Shaping a nanobody against UPF0346 protein PEPE_1063

We start with a nanobody of 119 residues that has no reliably predicted way of sitting on its target, UPF0346 protein PEPE_1063. Nothing here is measured in a lab: the structures are computed, and each effect is judged from the modelled interface.

Here is the target: MKKSFFEYLMTQRNPQPNNEVEEFANQAFFDQVFPKQSRDFDEISKYLELNAGYLQSMSIFDSAWQRYLESEQF

And here is the starting design: EVKLVESGGGLVQPGGSLRLSCAASGFIIRFRRMGWYRQTPGKQRDLVADISSDGSTNYGDSVKGRFTISRDNTKNTVYLQMNSLKPEDTAVYYCARFMNVDRSGAIYWGQGTQVTVSS

Predicted complex (target, then binder):
């Protein structure tokens, strides 16, 4: 019913990524310690700032989060 | 990289007004608590105002009614409208991005912009 952010992000994976959010999704797939059950912006944001060397800018995460919120509006 | 660039400081007469701007890059301000602090020589930085992601604002006692914090999410920019300026408002003003919504954790700072209120 309600997806976690990670569950949403996995729907954005693309073997031939067309944008930075798809690239983020592809890289996050291999991140074994990602907080996969979380729906909490602050928890995920803090995790990524401290741990996600694969993420070039927090603006990419922020954009993915915006898409996640829009998807939750259904 | 989180980056905050303040502008709009300057010299102004008592009773005057200034509008400070803080352009953010490396993150989107919409989801984050943003604020303004100020510092005079020899003192710690004092909170002037902050604005949460839901738009709720908070002000230091000495600036209530005179200063207004706002944001423009489309420009990724935070503002501080300063009215009825007094010499005691003279300080370096710093834009701030809080790590956490409850203001705990690290604060990311801009370089600061000088405001001088003098006749």
């Amino acid at each position: 019913m309600k997806k976690s952010f990670f569950e949403y992000l996995m729907t954005q994976r693309n073997p031939q990524p067309n944008n930075e959010v798809e690239e983020f999704a592809n890289q996050a797939f291999f991140d074994q310690v990602f907080p996969k059950q979380s729906r909490d912006f602050d928890e995920i944001s803090k995790y990524l700032e401290l741990n996600a060397g694969y993420l070039q800018s927090m603006s990419i995460f922020d954009s993915a989060w915006q898409r996640y919120l829009e998807s939750e509006q259904f | 990289e989180v980056k905050l660039v303040e502008s709009g400081g300057g010299l102004v007469q008592p009773g005057g007004s200034l509008r400070l701007s803080c352009a953010a890059s490396g993150f989107i301000i919409r989801f984050r608590r943003m604020g303004w602090y100020r510092q005079t020589p020899g003192k710690q930085r004092d909170l002037v105002a902050d604005i949460s992601s839901d738009g709720s604002t908070n002000y230091g006692d000495s600036v209530k009614g005179r200063f207004t914090i706002s944001r423009d999410n489309t420009k990724n920019t935070v503002y501080l409208q300063m009215n009825s300026l007094k010499p005691e408002d003279t300080a370096v003003y710093y834009c701030a991005r809080f790590m956490n919504v409850d203001r705990s954790g690290a604060i990311y700072w801009g370089q600061g912009t000088q405001v001088t209120v003098s006749s």

Residues are numbered sequentially along each chain, without an antibody numbering scheme. Every swap is in the binder, and each step is built on and compared with the running best, initially the starting design.

1. The Gly26Thr+Asn100Glu variant is predicted to bind more weakly than the running best. It replaces a flexible glycine in CDR1 and adds a negative charge to CDR3. With no dependable pose before or after, and both swaps made together, we cannot blame either one. Both are dropped.

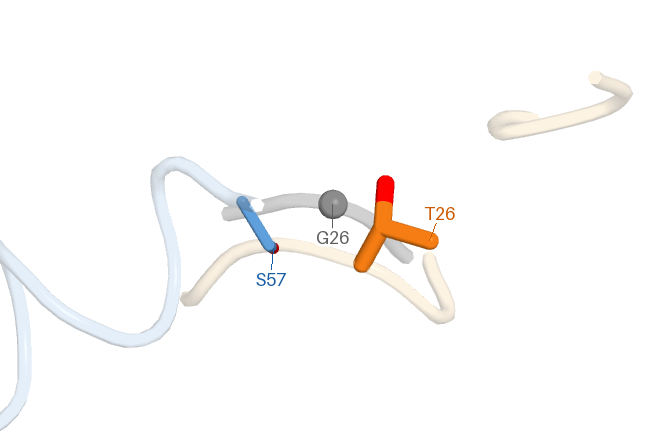
Gly26Thr is shown with target Ser57, with the old side chain gray, the new one orange and target residues blue, as in every close-up. In every panel, a dashed line is a polar contact in that particular model; the text counts only contacts that most of the models share.

2. With Val101Tyr, predicted affinity stays about where it was. A large aromatic side chain at this CDR3 position leaves the binder's placement unresolved, and we keep valine.

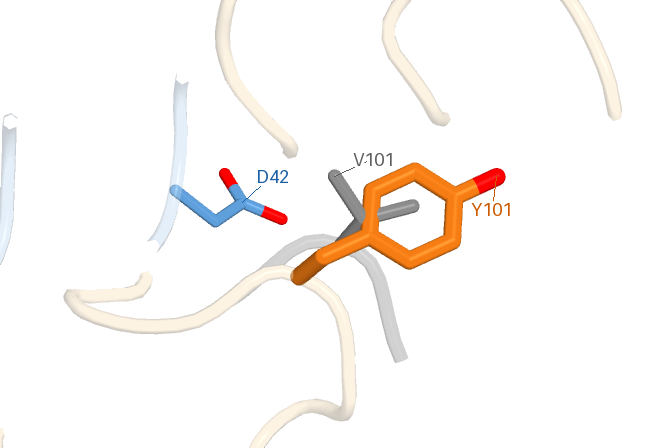
Val101Tyr is shown with target Asp42.

3. If we introduce Phe31Ser, what we expect to see is looser binding. We have no trustworthy contacts to consult, but trading a phenyl ring for a small polar group may cost CDR1 useful hydrophobic surface. Phenylalanine stays.

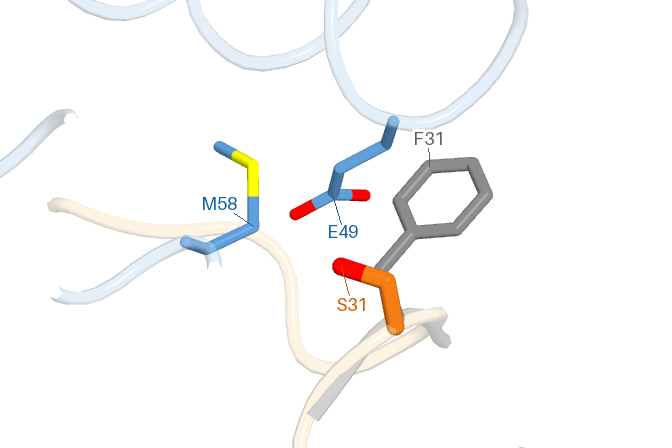
Phe31Ser appears with target Glu49 and Met58, the old binder laid onto the new pose.

4. Should Arg32His be made, recognition of the target is predicted to deteriorate. A long, positive side chain in CDR1 becomes a shorter, mostly neutral ring. Neither version is placed firmly enough to show why that matters, and we retain arginine.

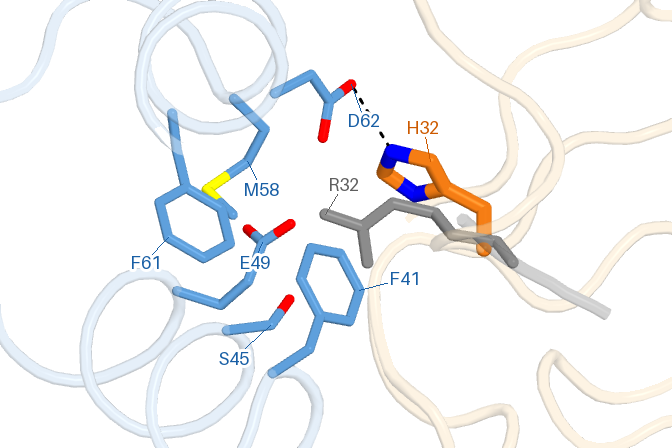
Arg32His is shown with target residues including Phe41, Ser45 and Asp62.

5. The Phe31Leu variant is expected to bind about on par with the running best. The pose remains uncertain, but the contrast with serine suggests that a sizeable hydrophobic side chain is what counts here. With no clear gain, we keep phenylalanine.

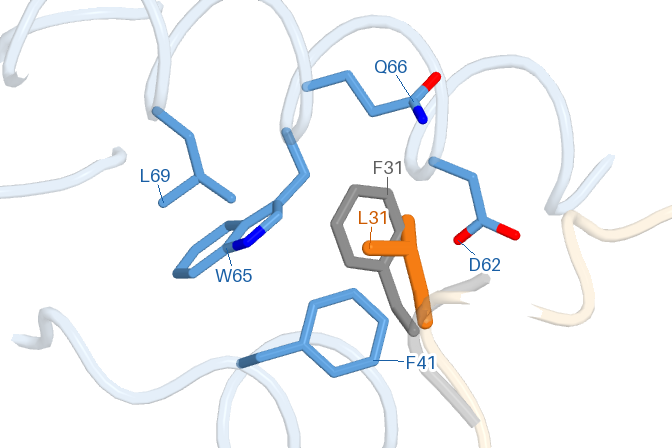
Phe31Leu is shown with target Phe41, Asp62, Trp65, Gln66 and Leu69.

6. With Arg32Tyr+Val101Leu, computed affinity falls. CDR1 exchanges a charge for an aromatic ring, while CDR3 gains a little hydrophobic bulk. There are no reliable contacts to explain the loss, and neither swap is carried forward.

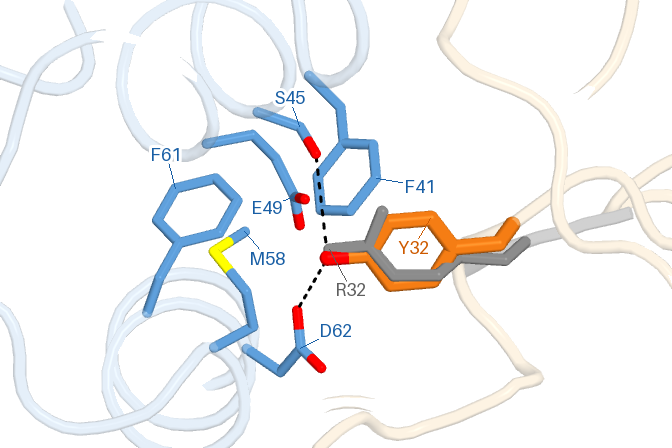
Arg32Tyr is shown with target residues including Phe41, Ser45 and Asp62.

7. If we introduce Gly26Asp+Phe31Val, we see looser binding in the prediction. Valine may be too small to stand in for phenylalanine, but the new aspartate could equally be responsible, and the binder still has no settled position. We discard the pair.

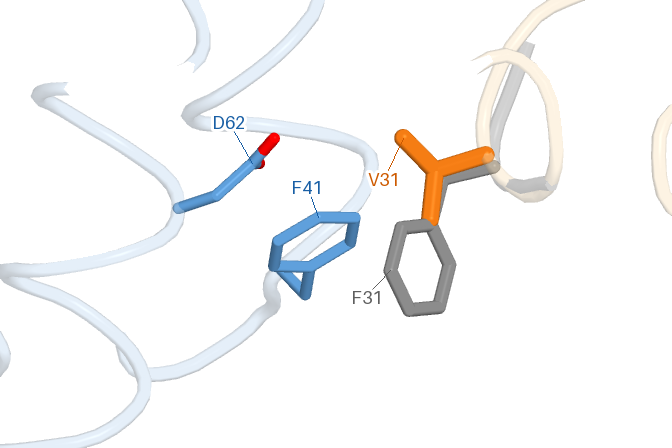
Phe31Val appears with target Phe41 and Asp62, the old binder laid onto the new pose.

8. Should Phe27Asn be made, we expect recognition to worsen. An aromatic residue here often supports the shape of CDR1, which a small amide may do less well, though the uncertain poses cannot confirm that. The binder keeps Phe27.

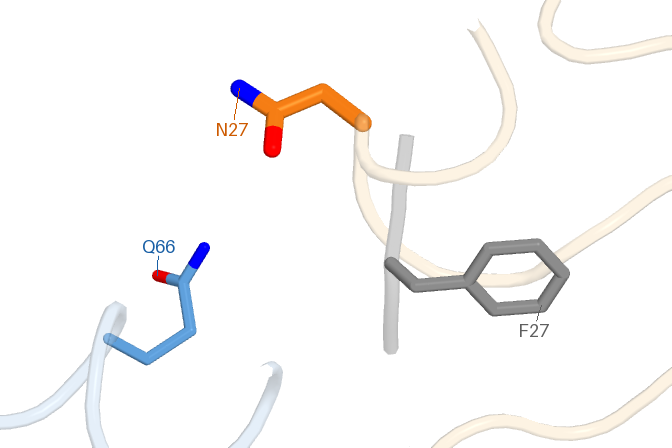
Phe27Asn appears with target Gln66, the old binder laid onto the new pose.

9. The Arg32Asn variant is predicted to show weaker binding than the running best. Asparagine can still form hydrogen bonds, but it lacks arginine's reach and charge. Without a credible pose the cause stays open, and we set the swap aside.

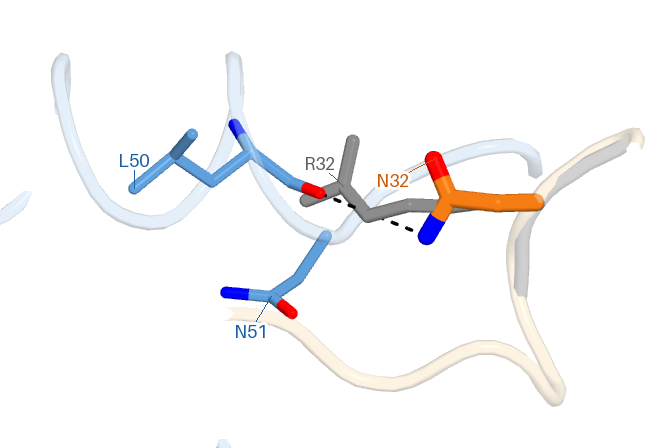
Arg32Asn appears with target Leu50 and Asn51, the old binder laid onto the new pose.

10. With Arg32Lys, predicted affinity falls. The placement is again doubtful, but since lysine is also positive, we can infer that charge alone does not account for arginine's contribution. The starting design remains the running best.

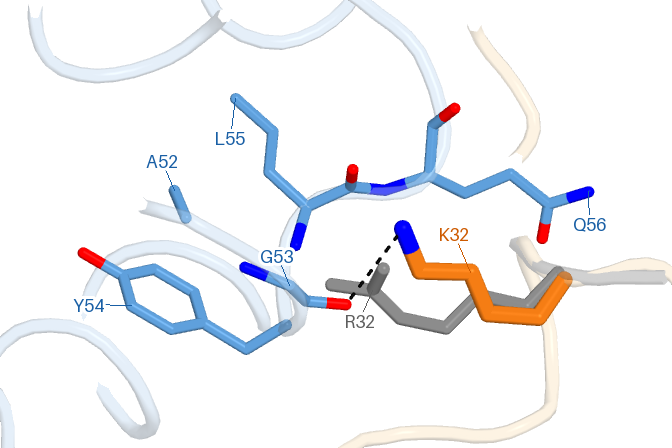
Arg32Lys appears with target Ala52 through Gln56, the old binder laid onto the new pose.

11. If we introduce Asn100Thr, what we expect to see is tighter binding. For the first time the binder takes up a well-defined pose, with its Thr100 resting against Asp42 on a target helix. Threonine is compact and branched, and may steady CDR3 against this surface. This becomes the running best.

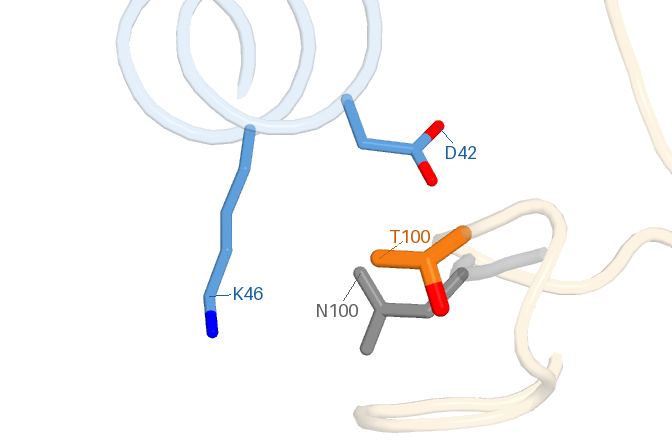
Asn100Thr is shown with target Asp42 and Lys46.

12. Should Phe31Thr be made, predicted recognition deteriorates sharply. In the running best, binder Phe31 nestles among target Phe41, Trp65, Gln66 and Leu69, a largely hydrophobic patch. With threonine, the defined pose is lost. The patch seems to need a large nonpolar partner, which fits the earlier serine and leucine results. Phenylalanine stays.

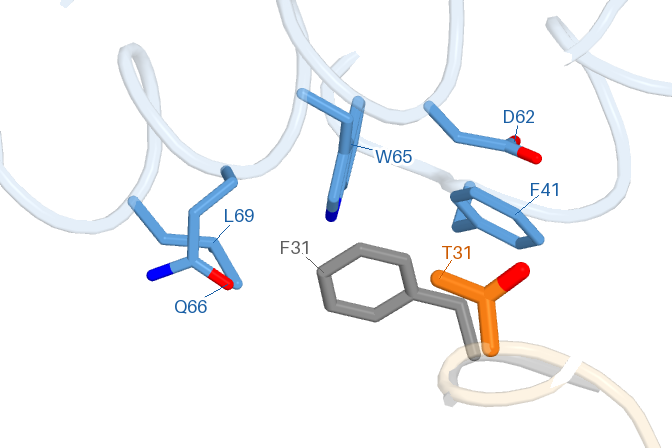
Phe31Thr appears with target residues including Phe41, Trp65 and Leu69, the variant laid onto the earlier design's pose.

13. The Thr100Arg variant is expected to bind far more weakly than the running best. Threonine lies against target Asp42, so we might imagine arginine forming a salt bridge there, yet the binder can no longer be placed reliably. A compact shape probably matters more than opposite charge, and we keep threonine.

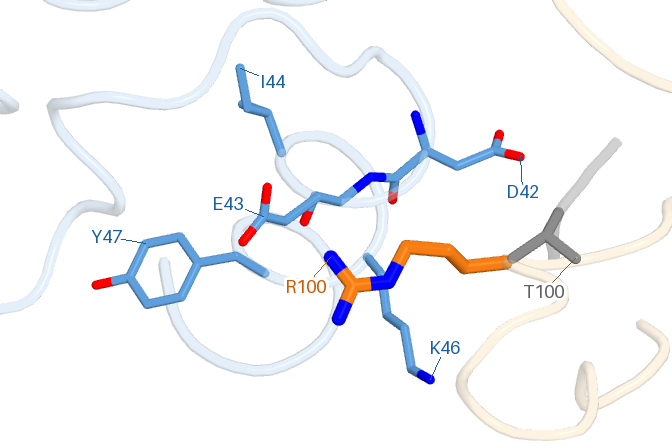
Thr100Arg appears with target residues including Asp42, Glu43 and Lys46, the variant laid onto the earlier design's pose.

14. With Arg32Tyr, modelled affinity falls steeply. Binder Arg32 leans on target Phe41, hydrogen bonds to Ser45 and forms a salt bridge with Asp62, whereas the tyrosine variant has no dependable pose. This running best apparently relies on those interactions, so the swap is dropped.

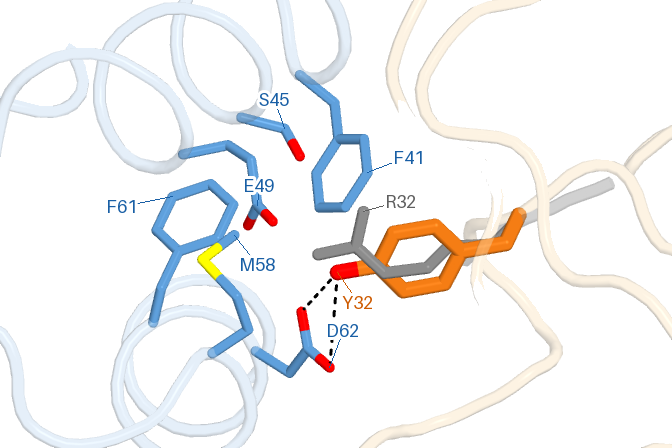
Arg32Tyr is shown with target residues including Phe41, Ser45 and Asp62.

15. If we introduce Val101His, the prediction is much tighter binding. Valine already touches target Asp42 and makes a backbone hydrogen bond to it. Histidine keeps both interactions and adds a side-chain hydrogen bond, which plausibly suits an acidic neighbour better than hydrocarbon alone. Over in CDR1, the backbone of binder Gly26 also gains a hydrogen bond to target Ser57. His101 joins Thr100 in the running best.

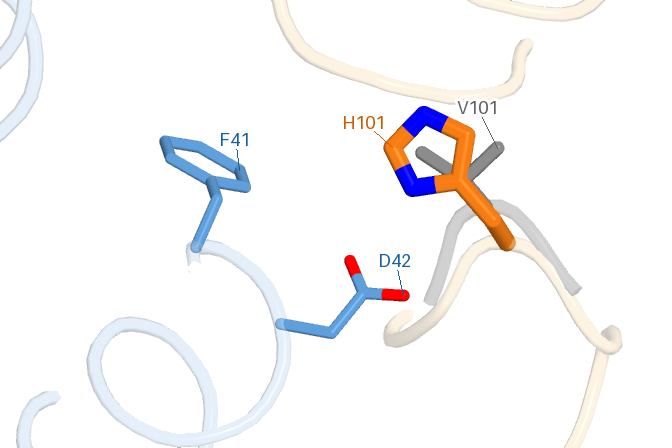
Val101His is shown with target Phe41 and Asp42.

16. Should Met99Phe be made, recognition is expected to deteriorate greatly. Binder Met99, in CDR3, lies against target Lys46, and phenylalanine reaches Glu49 and Leu50 as well. The contacts therefore do not explain the loss, though a rigid ring may fit less comfortably than a flexible chain. We keep methionine.

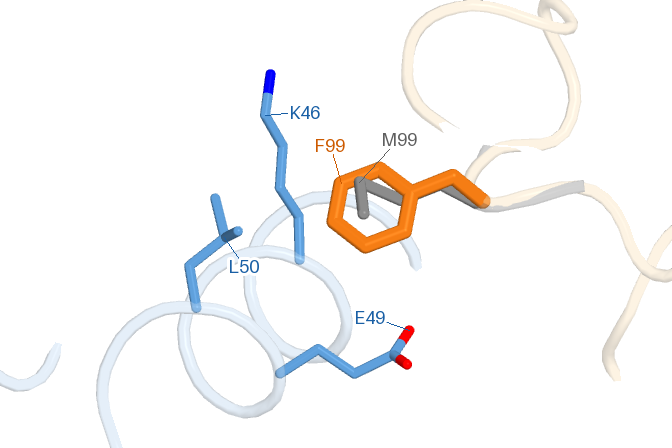
Met99Phe is shown with target Lys46, Glu49 and Leu50.

17. The Asp102Lys variant is predicted to show far weaker binding than the running best. Binder Asp102 only grazes target Asp42, and a positive charge might look attractive there, but with lysine the pose becomes uncertain. So slight a contact cannot explain this; perhaps aspartate helps hold CDR3 in shape. It stays.

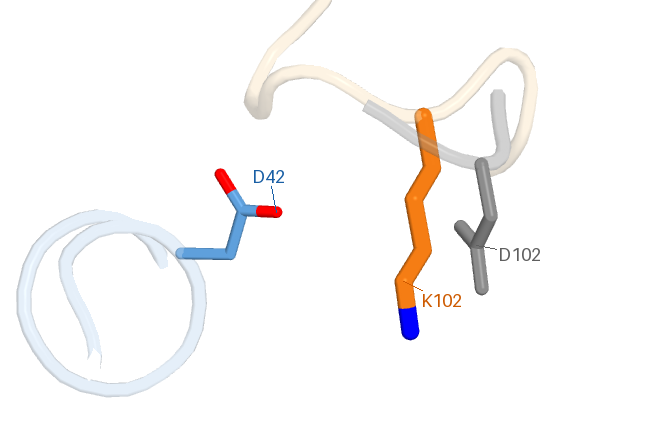
Asp102Lys is shown with target Asp42.

18. With Thr100Tyr, predicted affinity drops a long way. Tyrosine still touches target Asp42 and adds packing and a hydrogen bond with Lys46, but binder His101 loses its packing against Asp42. Bulk at position 100 may disturb the neighbouring residue, in keeping with the poor result for arginine. We retain threonine.

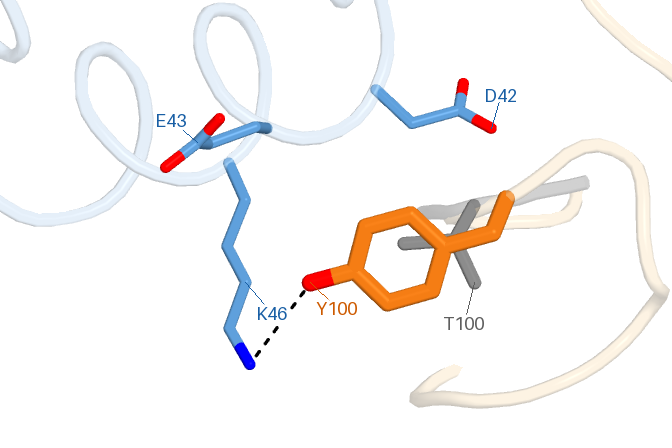
Thr100Tyr is shown with target Asp42, Glu43 and Lys46.

19. If we introduce Arg30Lys+Arg32Tyr, what we expect to see is tighter binding. Binder Lys30 preserves arginine's hydrogen bond to target Gln66. Binder Tyr32 stays against target Phe41 and gives up the Ser45 hydrogen bond and the Asp62 salt bridge, instead packing against Asp62 and hydrogen bonding to it. Binder Phe31 loses touch with target Leu69. Arg32Tyr was unfavorable earlier, so Lys30, the presence of His101, or both may make tyrosine workable here. Neither swap can take the credit alone, and both are carried forward.

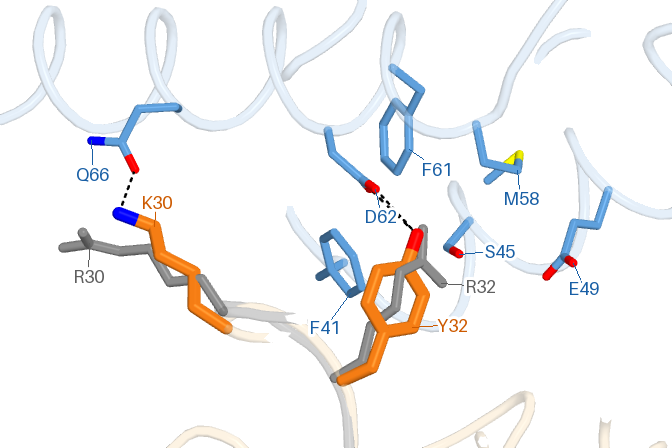
Arg30Lys+Arg32Tyr is shown with target residues including Phe41, Ser45, Asp62 and Gln66.

The overall best design is therefore Arg30Lys+Arg32Tyr+Asn100Thr+Val101His. It has a confidently modelled interface and is predicted to bind far better than the starting design.

Here is its sequence: EVKLVESGGGLVQPGGSLRLSCAASGFIIKFYRMGWYRQTPGKQRDLVADISSDGSTNYGDSVKGRFTISRDNTKNTVYLQMNSLKPEDTAVYYCARFMTHDRSGAIYWGQGTQVTVSS

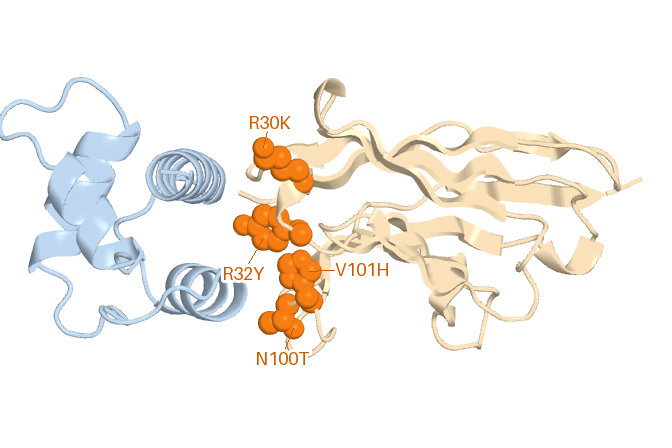
The whole final complex is shown with the target pale blue, the binder pale orange and the side chains that differ from the start as orange spheres.

So what does this target want from a binder? The predictions favor CDR1 and CDR3 together gripping a mostly helical surface. In CDR1, they favor a large hydrophobic side chain at position 31, where phenylalanine meets target Phe41, Asp62, Trp65 and Gln66. Position 32 does best with a side chain that both lies against target Phe41 and bonds to Asp62: arginine, or tyrosine in the company of binder Lys30 and His101. At position 30, lysine or arginine supplies a hydrogen bond to target Gln66. The binder's backbone contributes too, with Gly26 bonding to target Ser57, Met58 and Ser59, and Ile28 to target Asp62.

In CDR3, the predictions favor a compact threonine at 100 and a hydrogen-bonding histidine at 101, both against target Asp42, with a flexible methionine at 99 against target Lys46 and Leu50. Target Glu49 takes a salt bridge from binder Arg97 and a hydrogen bond from binder Tyr108, though neither binder position is varied here.

The predictions disfavor small polar residues at binder position 31, histidine, asparagine or lysine at 32, phenylalanine at 99 and bulky residues at 100. They also disfavor asparagine at 27 and lysine at 102, although those positions show little or no direct contact. On this surface, an extra contact or an opposite charge is not enough to improve predicted binding, and a swap has to be judged together with the residues around it.